# Fitting a minibinder to a strand edge and helix of an AAA family ATPase

An exposed β-strand edge offers backbone hydrogen bonds, but water already satisfies them. A binder has to replace that water while also covering the nonpolar side chains nearby and accommodating the charges around them. This is the problem posed by the target, an AAA family ATPase from Gammaproteobacteria.

Target sequence: MATTIFISGIHGVGKTTLCNKITNHLGFRHYSCSDLIKQNSDYVETSKKIDNASRNQEVLLKAIENIKDKVYLLDGHFCLIDKLENVIQLDQSVFKSIAPKAIVNICCETSIIRERLINRDGKALSLTKLNELQSAEKTVSAEVAETLNIPYFVYTSSEPVDELITLLKQITL

Starting minibinder of 65 residues: RIVVMIVSRKQFRQALEALRRSGKEELYRLFKGMTLEEFNEYLSNRKNARVKRQIVRLIYLASLR

Folding the sequences together gives this model.
């Protein structure tokens, strides 16, 4: 059975930077849920009548089955913002199917996240909404980890990574 | 301050049981007297990093069952 370490965080928080640091220290490949869905969508696309969220979940799980690495990082998020700016949770059943062995939630000052998103997109949610989204991500990721009975960590972006690396070795060595 | 490990009540019980079974009597007695909140506070302290590593390992091994 492969060991999946799930890296949870909202857009702009620094998931890729953290994953690169972990890869540099421990040698694990890094995959992104969004990239896996994009790279595999046309292959598994079917009727337009089907809910896109359910289709994306199916595509994601198929893509994960093809990962051959013994240990790997998978980044994503548990929550998202809909068009009405409501925070919504993704179906937790997908995370049972992914069956990660640990969850790391990365968080960051929301002012820094907002600045990054403005630079990238030309706009961003309000600080209040970003705080709401990041808090929900932390809460839901912790709930999933408790349900799966797996280790759960919170890492603050821009802090030294050394302790996190040491803790991840307890899971992977 | 650094990396915060957050342990659930179930994981706390599992860690306690694992410490007892492995003969880690001093750690067992120390933690048995703590609330969950005190236990998580203890693990967040950098002075306790070695014990934190042991607890992570025990919780991980329990998750494999």
């Amino acid at each position: 059975m492969a060991t999946t370490i799930f890296i949870s965080g909202i857009h702009g928080v620094g998931k890729t930077t953290l994953c690169n640091k972990i890869t540099n220290h421990l040698g694990f490949r890094h995959y992104s849920c969004s990239d896996l869905i994009k790279q595999n969508s046309d292959y598994v696309e079917t009727s337009k009548k089907i809910d896109n969220a359910s289709r994306n979940q199916e595509v994601l799980l198929k893509a994960i089955e093809n990962i051959k690495d013994k240990v790997y990082l998978l980044d994503g998020h548990f929550c998202l913002i809909d068009k009405l700016e409501n925070v919504i949770q993704l179906d937790q059943s997908v995370f049972k199917s992914i069956a990660p062995k640990a969850i790391v939630n990365i968080c960051c000052e929301t002012s820094i996240i907002r600045e990054r998103l403005i630079n990238r997109d030309g706009k961003a949610l309000s600080l209040t909404k970003l705080n709401e989204l990041q808090s929900a991500e932390k809460t839901v990721s912790a709930e999933v980890a408790e349900t799966l009975n797996i280790p759960y960590f919170v890492y603050t972006s821009s802090e030294p990574v050394d302790e996190l690396i040491t803790l991840l070795k307890q899971i992977t060595l | 301050r650094i990396v915060v490990m957050i342990v659930s009540r179930k994981q706390f019980r599992q860690a306690l049981e694992a410490l007892r079974r492995s003969g880690k009597e001093e750690l067992y007695r120390l933690f048995k007297g703590m609330t969950l909140e005190e236990f998580n506070e203890y693990l967040s302290n950098r002075k306790n990093a070695r014990v934190k590593r042991q607890i992570v390992r025990l919780i991980y091994l329990a998750s494999l069952r």

All structures and binding outcomes here are computational predictions, not experimental measurements.

In the starting model, the binder's strand pairs with target Y152 and V154. Its fourth helix lies against the target helix running from E163 to I171, and its first helix meets the target loop around N149. In the text, residues numbered above 100 belong to the target and the rest to the binder. Each round modifies the parent, meaning the best design so far, and substitutions are carried forward only if they improve on it.

## Helix 4 and the contacts flanking it

Round 1 combines I2M, Y60W and A62E. Binder I2 grazes target V154, T156 and E163, Y60 rests against K101 and I171, and A62 brushes N149. Do these substitutions leave binding intact?

Prediction: No, they impair it. M2 leans on E163, W60 adds P151 to the tyrosine's partners, and E62 has no lasting contact. Binder V56 loses I171, which may be the cost, though the three effects cannot be separated here.

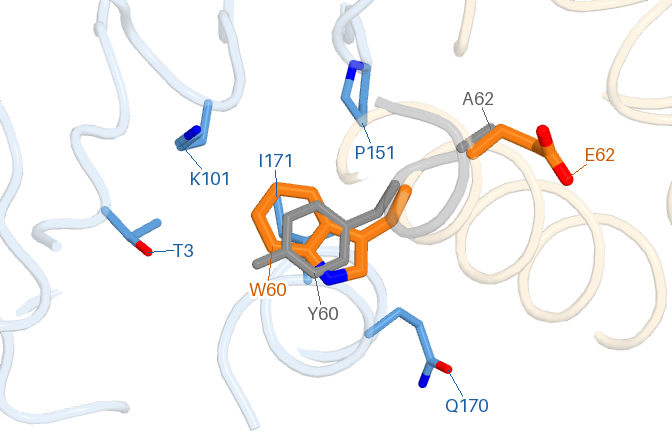
Y60W and A62E near target T3, K101, P151, Q170 and I171, with old side chains gray, new ones orange and target residues blue. Throughout, dashed lines are the polar contacts of just the one model drawn; the description keeps to bonds found in a majority of the models.

Round 2 makes K10E, A62V and L64K. K10 lies against target N149, A62 skims it, and L64 touches K101. Would swapping the parent for this variant improve our hit?

Prediction: No, it is a large setback. None of the new side chains holds the target, and V56 trades I171 for L167. Losing the contacts at both 10 and 64 plausibly contributes, and K64 may be repelled by K101.

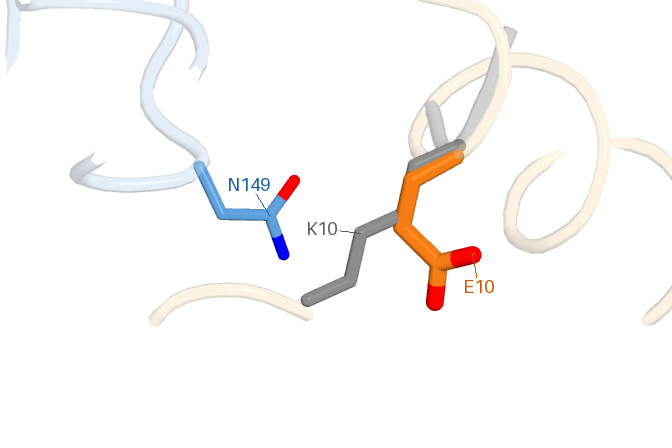
K10E beside target N149.

Round 3 makes V56A, trimming a valine that sits against target F153, Q170 and I171. In which direction, if any, does binding move?

Prediction: Downward, as binding deteriorates. A56 only grazes P151, F153, L167 and I171. Although R57 gains a hydrogen bond to the I171 backbone, a lone methyl group probably leaves this largely nonpolar hollow underfilled.

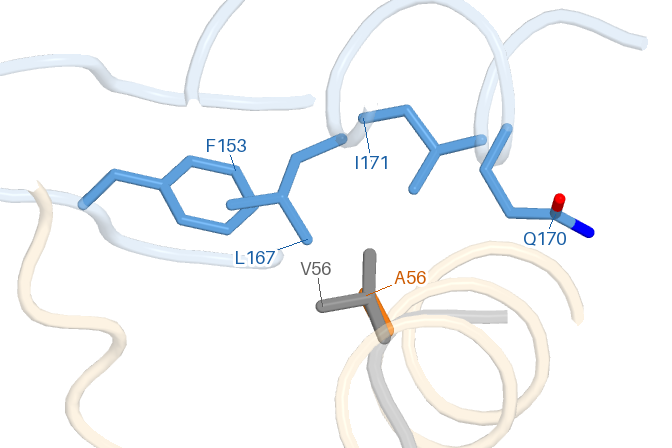
V56A among target F153, L167, Q170 and I171.

Round 4 brings I2T, Q11R and I59V. I2 has only glancing contacts, Q11 hydrogen-bonds to the backbone of target I150, and I59 covers P151. Is binding tightened or loosened?

Prediction: Loosened greatly, by the look of it. T2 meets P160 and hydrogen-bonds to E163, R11 bonds to N149 instead of I150, and V59 falls short of P151. K10 and Q14 both lose N149, and V56 loses I171. Disruption along the target loop may outweigh the gains, which include a hydrogen bond from S8 to E146.

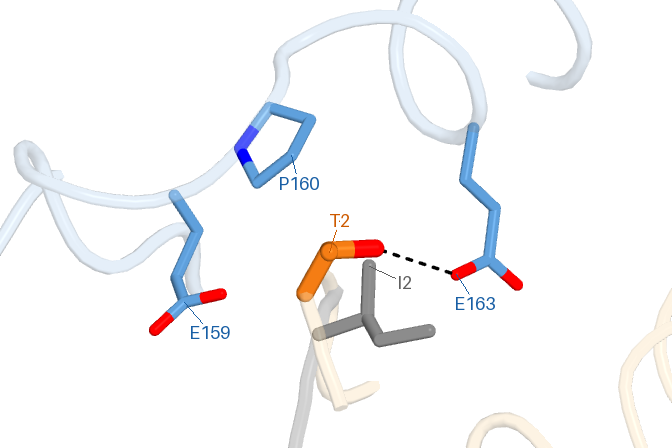
I2T near target E159, P160 and E163.

Round 5 makes R57Y. The arginine lies along target Q170 and hydrogen-bonds to its backbone. Does tyrosine leave binding intact?

Prediction: No, it impairs binding. Y57 hardly reaches Q170, V56 shifts from Q170 and I171 toward L167, and I59 leaves P151. A rigid ring probably cannot place a hydrogen-bond donor where flexible arginine does.

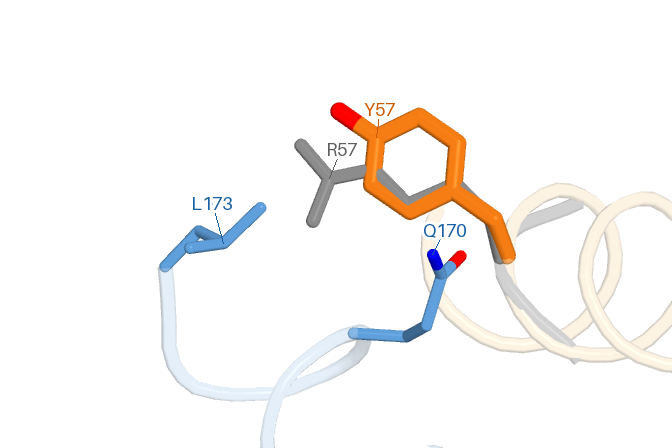
R57Y with target Q170 and L173.

Round 6 makes K52H. The lysine forms a salt bridge with target E163 and rests on L167. Would this variant be an improvement on the parent?

Prediction: No, it is a major setback. H52 keeps L167 but loses the salt bridge, as suits a shorter, mostly neutral side chain. Contacts of the binder strand rearrange, V56 loses I171 and I59 loses P151, suggesting that the charge pair helps position the whole helix.

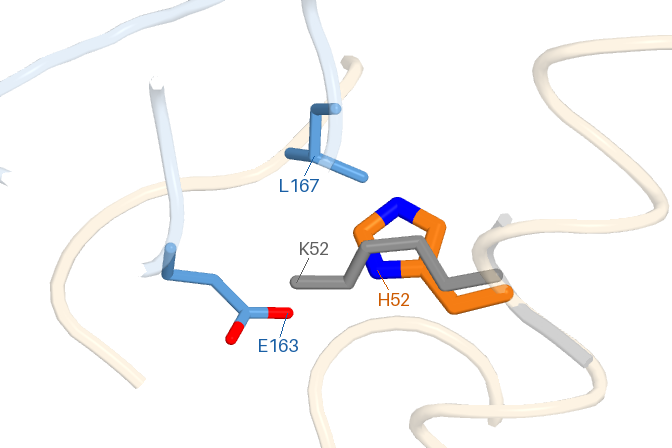
K52H with target E163 and L167.

Round 7 makes Y60W alone, enlarging the ring that touches target K101 and I171. Which way, if either, does binding change?

Prediction: Downward, to weaker binding. W60 contacts P151 and I171 and hydrogen-bonds to the I171 backbone, but it gives up K101, and V56 loses I171 as in round 1. The bulkier ring may win its contacts at its neighbour's expense.

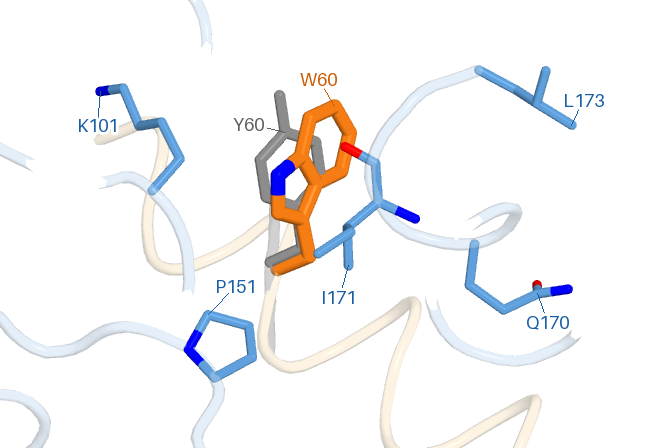
Y60W among target K101, P151, Q170, I171 and L173.

## The N149 loop and the helix-to-helix face

Round 8 makes K10S, shortening the lysine that lies against target N149. Does binding tighten or loosen?

Prediction: It appears to loosen. S10 only brushes N149, and the other contacts are unchanged. Serine is polar, but it probably lacks the reach to cover the asparagine.

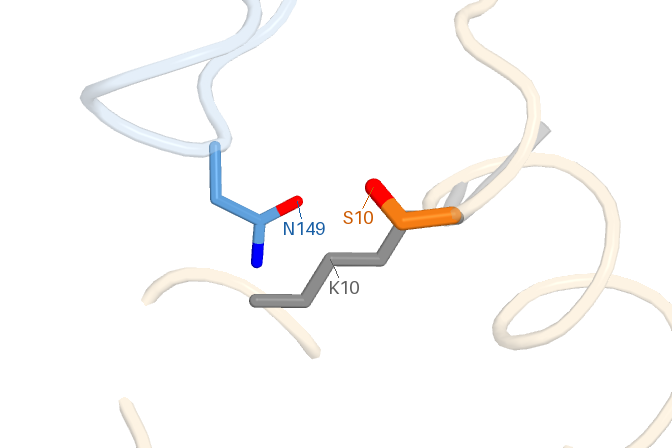
K10S beside target N149.

Round 9 combines E37D, N40D and K52W. E37 and N40, in binder helix 3, have no regular target partner, while K52 pairs with E163 and touches L167. Does binding survive intact?

Prediction: No, it is severely impaired. The variant cannot be placed reliably on the target, so its contacts cannot be read. K52W is the natural suspect because it replaces a paired charge with a bulky ring, but it is not tested alone.

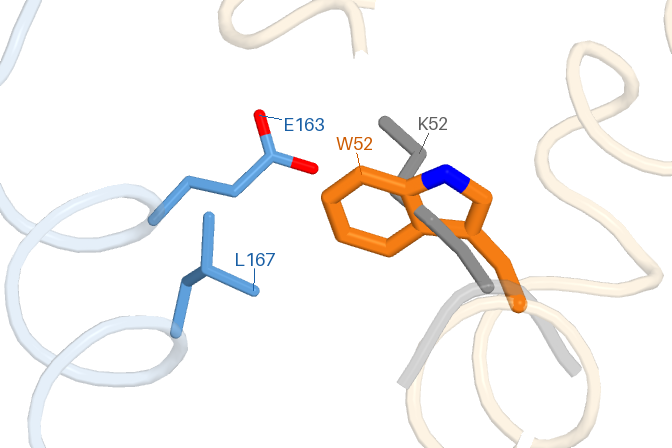
K52W with target E163 and L167.

Round 10 makes Y60I, replacing the ring against target K101 and I171 with a branched aliphatic group. Would adopting it improve our hit?

Prediction: No, it is a large step back. I60 touches Q170 and I171 but not K101. New backbone hydrogen bonds appear at I2 and R53, yet V3 loses L167, V56 loses I171 and R57 loses its bond to Q170. Tyrosine's shape seems to seat the helix in a way that neither isoleucine nor tryptophan reproduces.

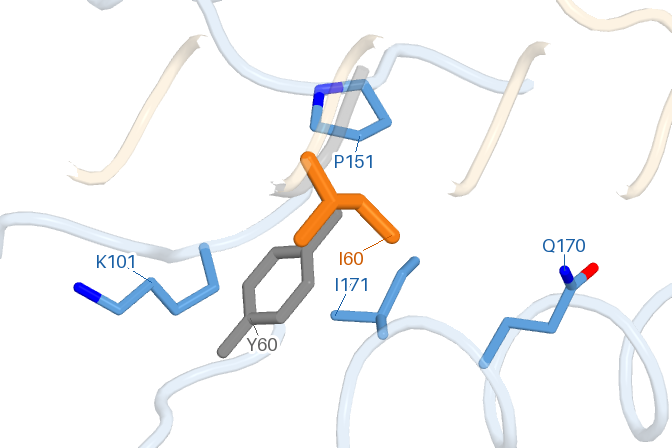
Y60I among target K101, P151, Q170 and I171.

Round 11 makes V56I, adding one carbon to the side chain nestled against target F153, Q170 and I171. What is the direction of any change in binding?

Prediction: Steeply downward. I56 keeps F153 but exchanges Q170 and I171 for L167, and R57 no longer lies along Q170. Taken with V56A, this suggests a space closely matched to valine, where extra bulk costs more than a gap.

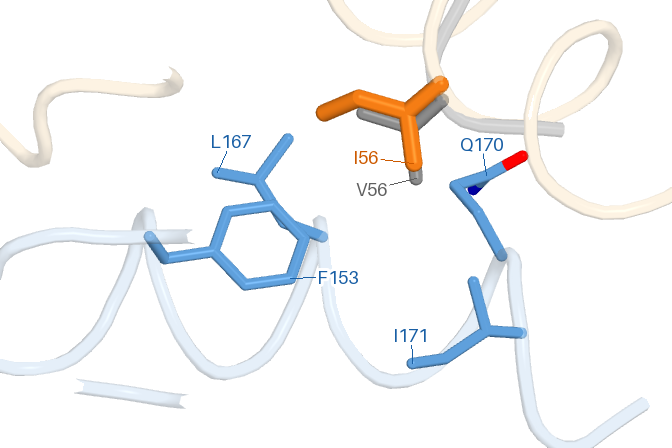
V56I among target F153, L167, Q170 and I171.

Round 12 makes R57N, putting a short amide in place of the arginine bonded to the backbone of target Q170. Is binding tightened or loosened?

Prediction: Loosened, it seems. N57 merely skims Q170, and although R53 gains a backbone hydrogen bond there, V56 slips toward L167 and V3 loses that leucine. As with tyrosine, the ability to donate a hydrogen bond appears insufficient without arginine's reach and flexibility.

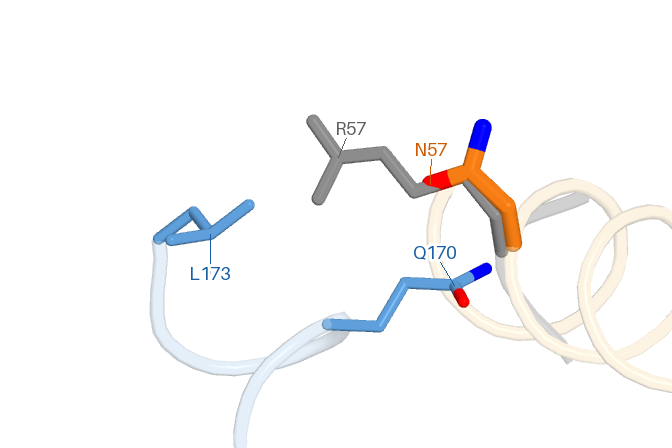
R57N with target Q170 and L173.

Round 13 makes K10A, removing most of the side chain that meets target N149. Does this leave binding intact?

Prediction: No, binding suffers. A10 makes no persistent contact, and nothing else shifts. Serine and alanine both fall short, which supports a need for lysine's length, although its charge could matter too.

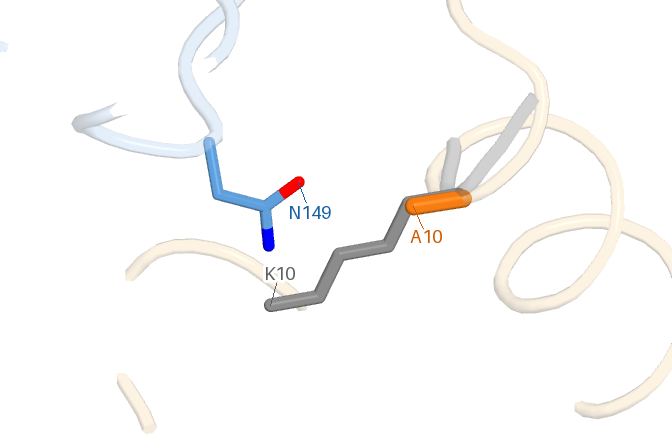
K10A beside target N149.

Round 14 makes L64D, placing an acid where leucine rests against target K101. Would trading the parent for this variant be an improvement?

Prediction: No, it is a setback. D64 does form a salt bridge with K101, but V56 loses I171 and I59 loses P151. An exposed ion pair competes with water and may not repay the lost nonpolar contact.

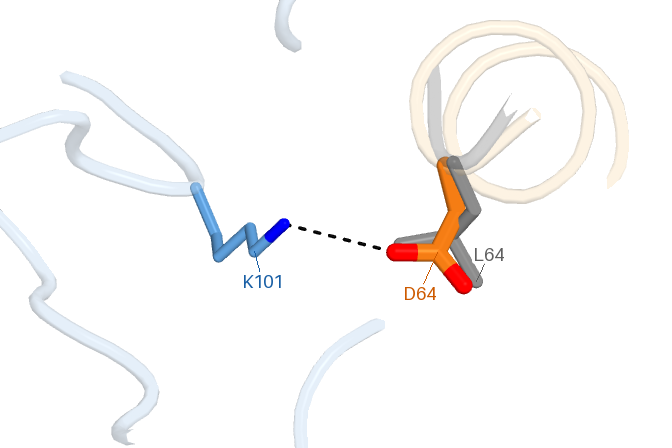
L64D beside target K101.

## The paired strands and the neighbouring helix

Round 15 makes I2G, deleting a side chain just ahead of the binder strand that only grazes target V154, T156 and E163. In which direction, if any, does binding move?

Prediction: Upward, as binding improves, and this variant becomes the parent. G2 has just a faint contact with E163, so the contacts do not explain the gain. Glycine's flexibility may let the backbone approach the target strand with less strain.

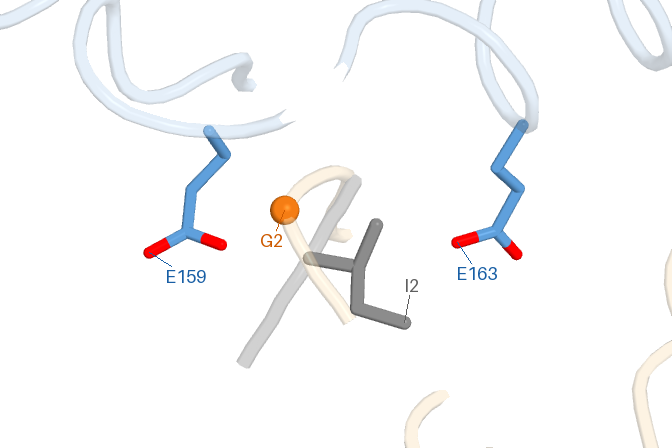
I2G near target E159 and E163.

Round 16 adds R53L, R57D and Y60E. In this parent, R53 touches target T166 and Q170, R57 bonds to the Q170 backbone, and Y60 covers I171 and bonds to its backbone. Does binding tighten or loosen?

Prediction: It loosens sharply. L53 adds L167 and a backbone hydrogen bond with Q170, D57 hydrogen-bonds to Q170, and E60 pairs with K101 while still touching I171. V56, however, loses Q170. The missing ring, or added negative charge facing a helix that carries E163, could be responsible, but no substitution is isolated.

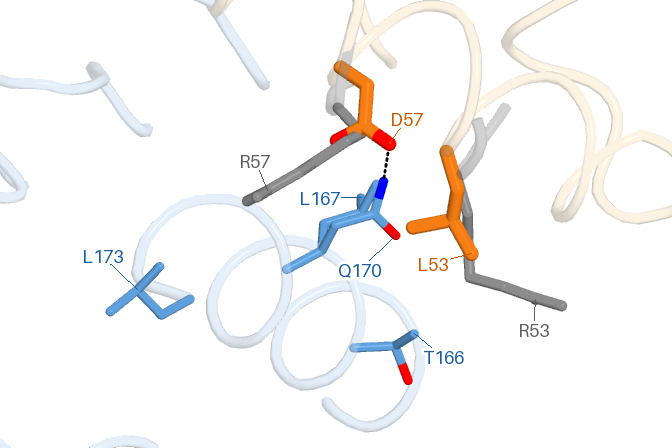
R53L and R57D with target T166, L167, Q170 and L173.

Round 17 makes M5L in the parent carrying G2. The methionine projects from the binder strand onto target F153. Does leucine leave binding intact?

Prediction: Yes, and it improves it, so M5L is kept. L5 touches the same phenylalanine, and no new partner accounts for the gain. Leucine has fewer rotatable bonds and may give up less freedom on settling against the ring.

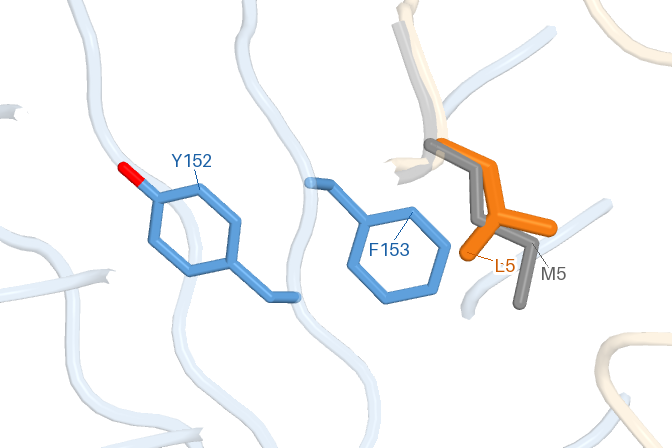
M5L with target Y152 and F153.

Round 18 combines V4R, S8T and Q54I. V4 pairs backbone to backbone with target V154, S8 touches E146, and Q54 has no consistent partner. Would swapping the parent for this variant improve our hit?

Prediction: Yes, it is an improvement, and all three are carried forward. R4 keeps the backbone bond, T8 still meets E146, and I54 stays clear of the target. These unchanged contacts leave the cause open. Arginine might complement the site's acidic residues, or threonine fit more snugly, but the credit belongs to the set.

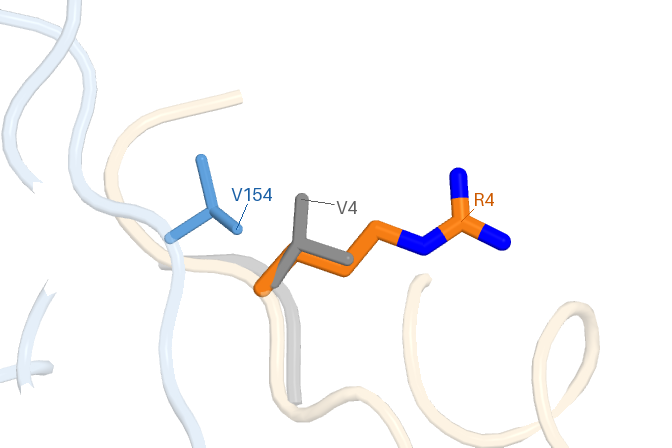
V4R beside target V154.

Round 19 makes L5M, restoring methionine where leucine meets target F153, now with R4, T8 and I54 present. Which way, if either, does binding go?

Prediction: Downward, so the parent keeps L5. M5 still contacts F153. The agreement with round 17 suggests that leucine's shape or lower flexibility suits this spot in both backgrounds.

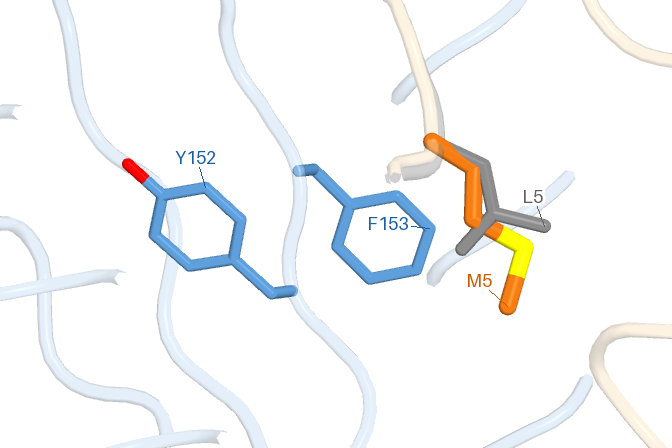
L5M with target Y152 and F153.

## The interface as a whole

The best design carries I2G, V4R, M5L, S8T and Q54I. It is predicted to bind far better than the starting design, with a confidently modelled interface.

Final sequence: RGVRLIVTRKQFRQALEALRRSGKEELYRLFKGMTLEEFNEYLSNRKNARVKRIIVRLIYLASLR

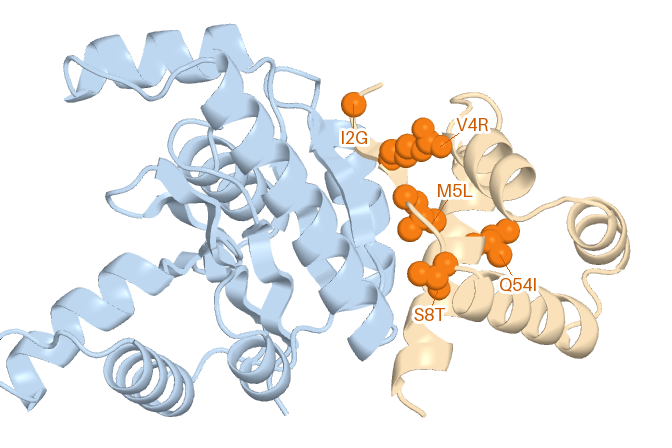
The final complex, with the target pale blue, the binder pale orange and side chains that differ from the start shown as orange spheres.

The predictions favor a binder whose backbone at positions 2, 4 and 6 pairs with target T156, V154 and Y152. Glycine suits position 2, while V3 and L5 supply nonpolar cover for F153, with leucine preferred to methionine. R4, T8 and I54 are favored as a group.

Along helix 4, they favor lysine at 52 to pair with target E163, a valine-sized group at 56, a long donor such as arginine at 57 for the Q170 backbone, and tyrosine at 60 over I171. At the target loop, the long K10 side chain is preferred against N149. The best model also retains Q11 and Q14 as hydrogen-bond partners and I59 over P151, though none of these is varied alone.

The predictions argue against shortening K10, resizing V56, replacing K52, R57 or Y60, and introducing acids to pair with target K101. Many variants with weaker predicted binding gain a contact while V56 loses I171, so a new interaction is best judged together with what it displaces.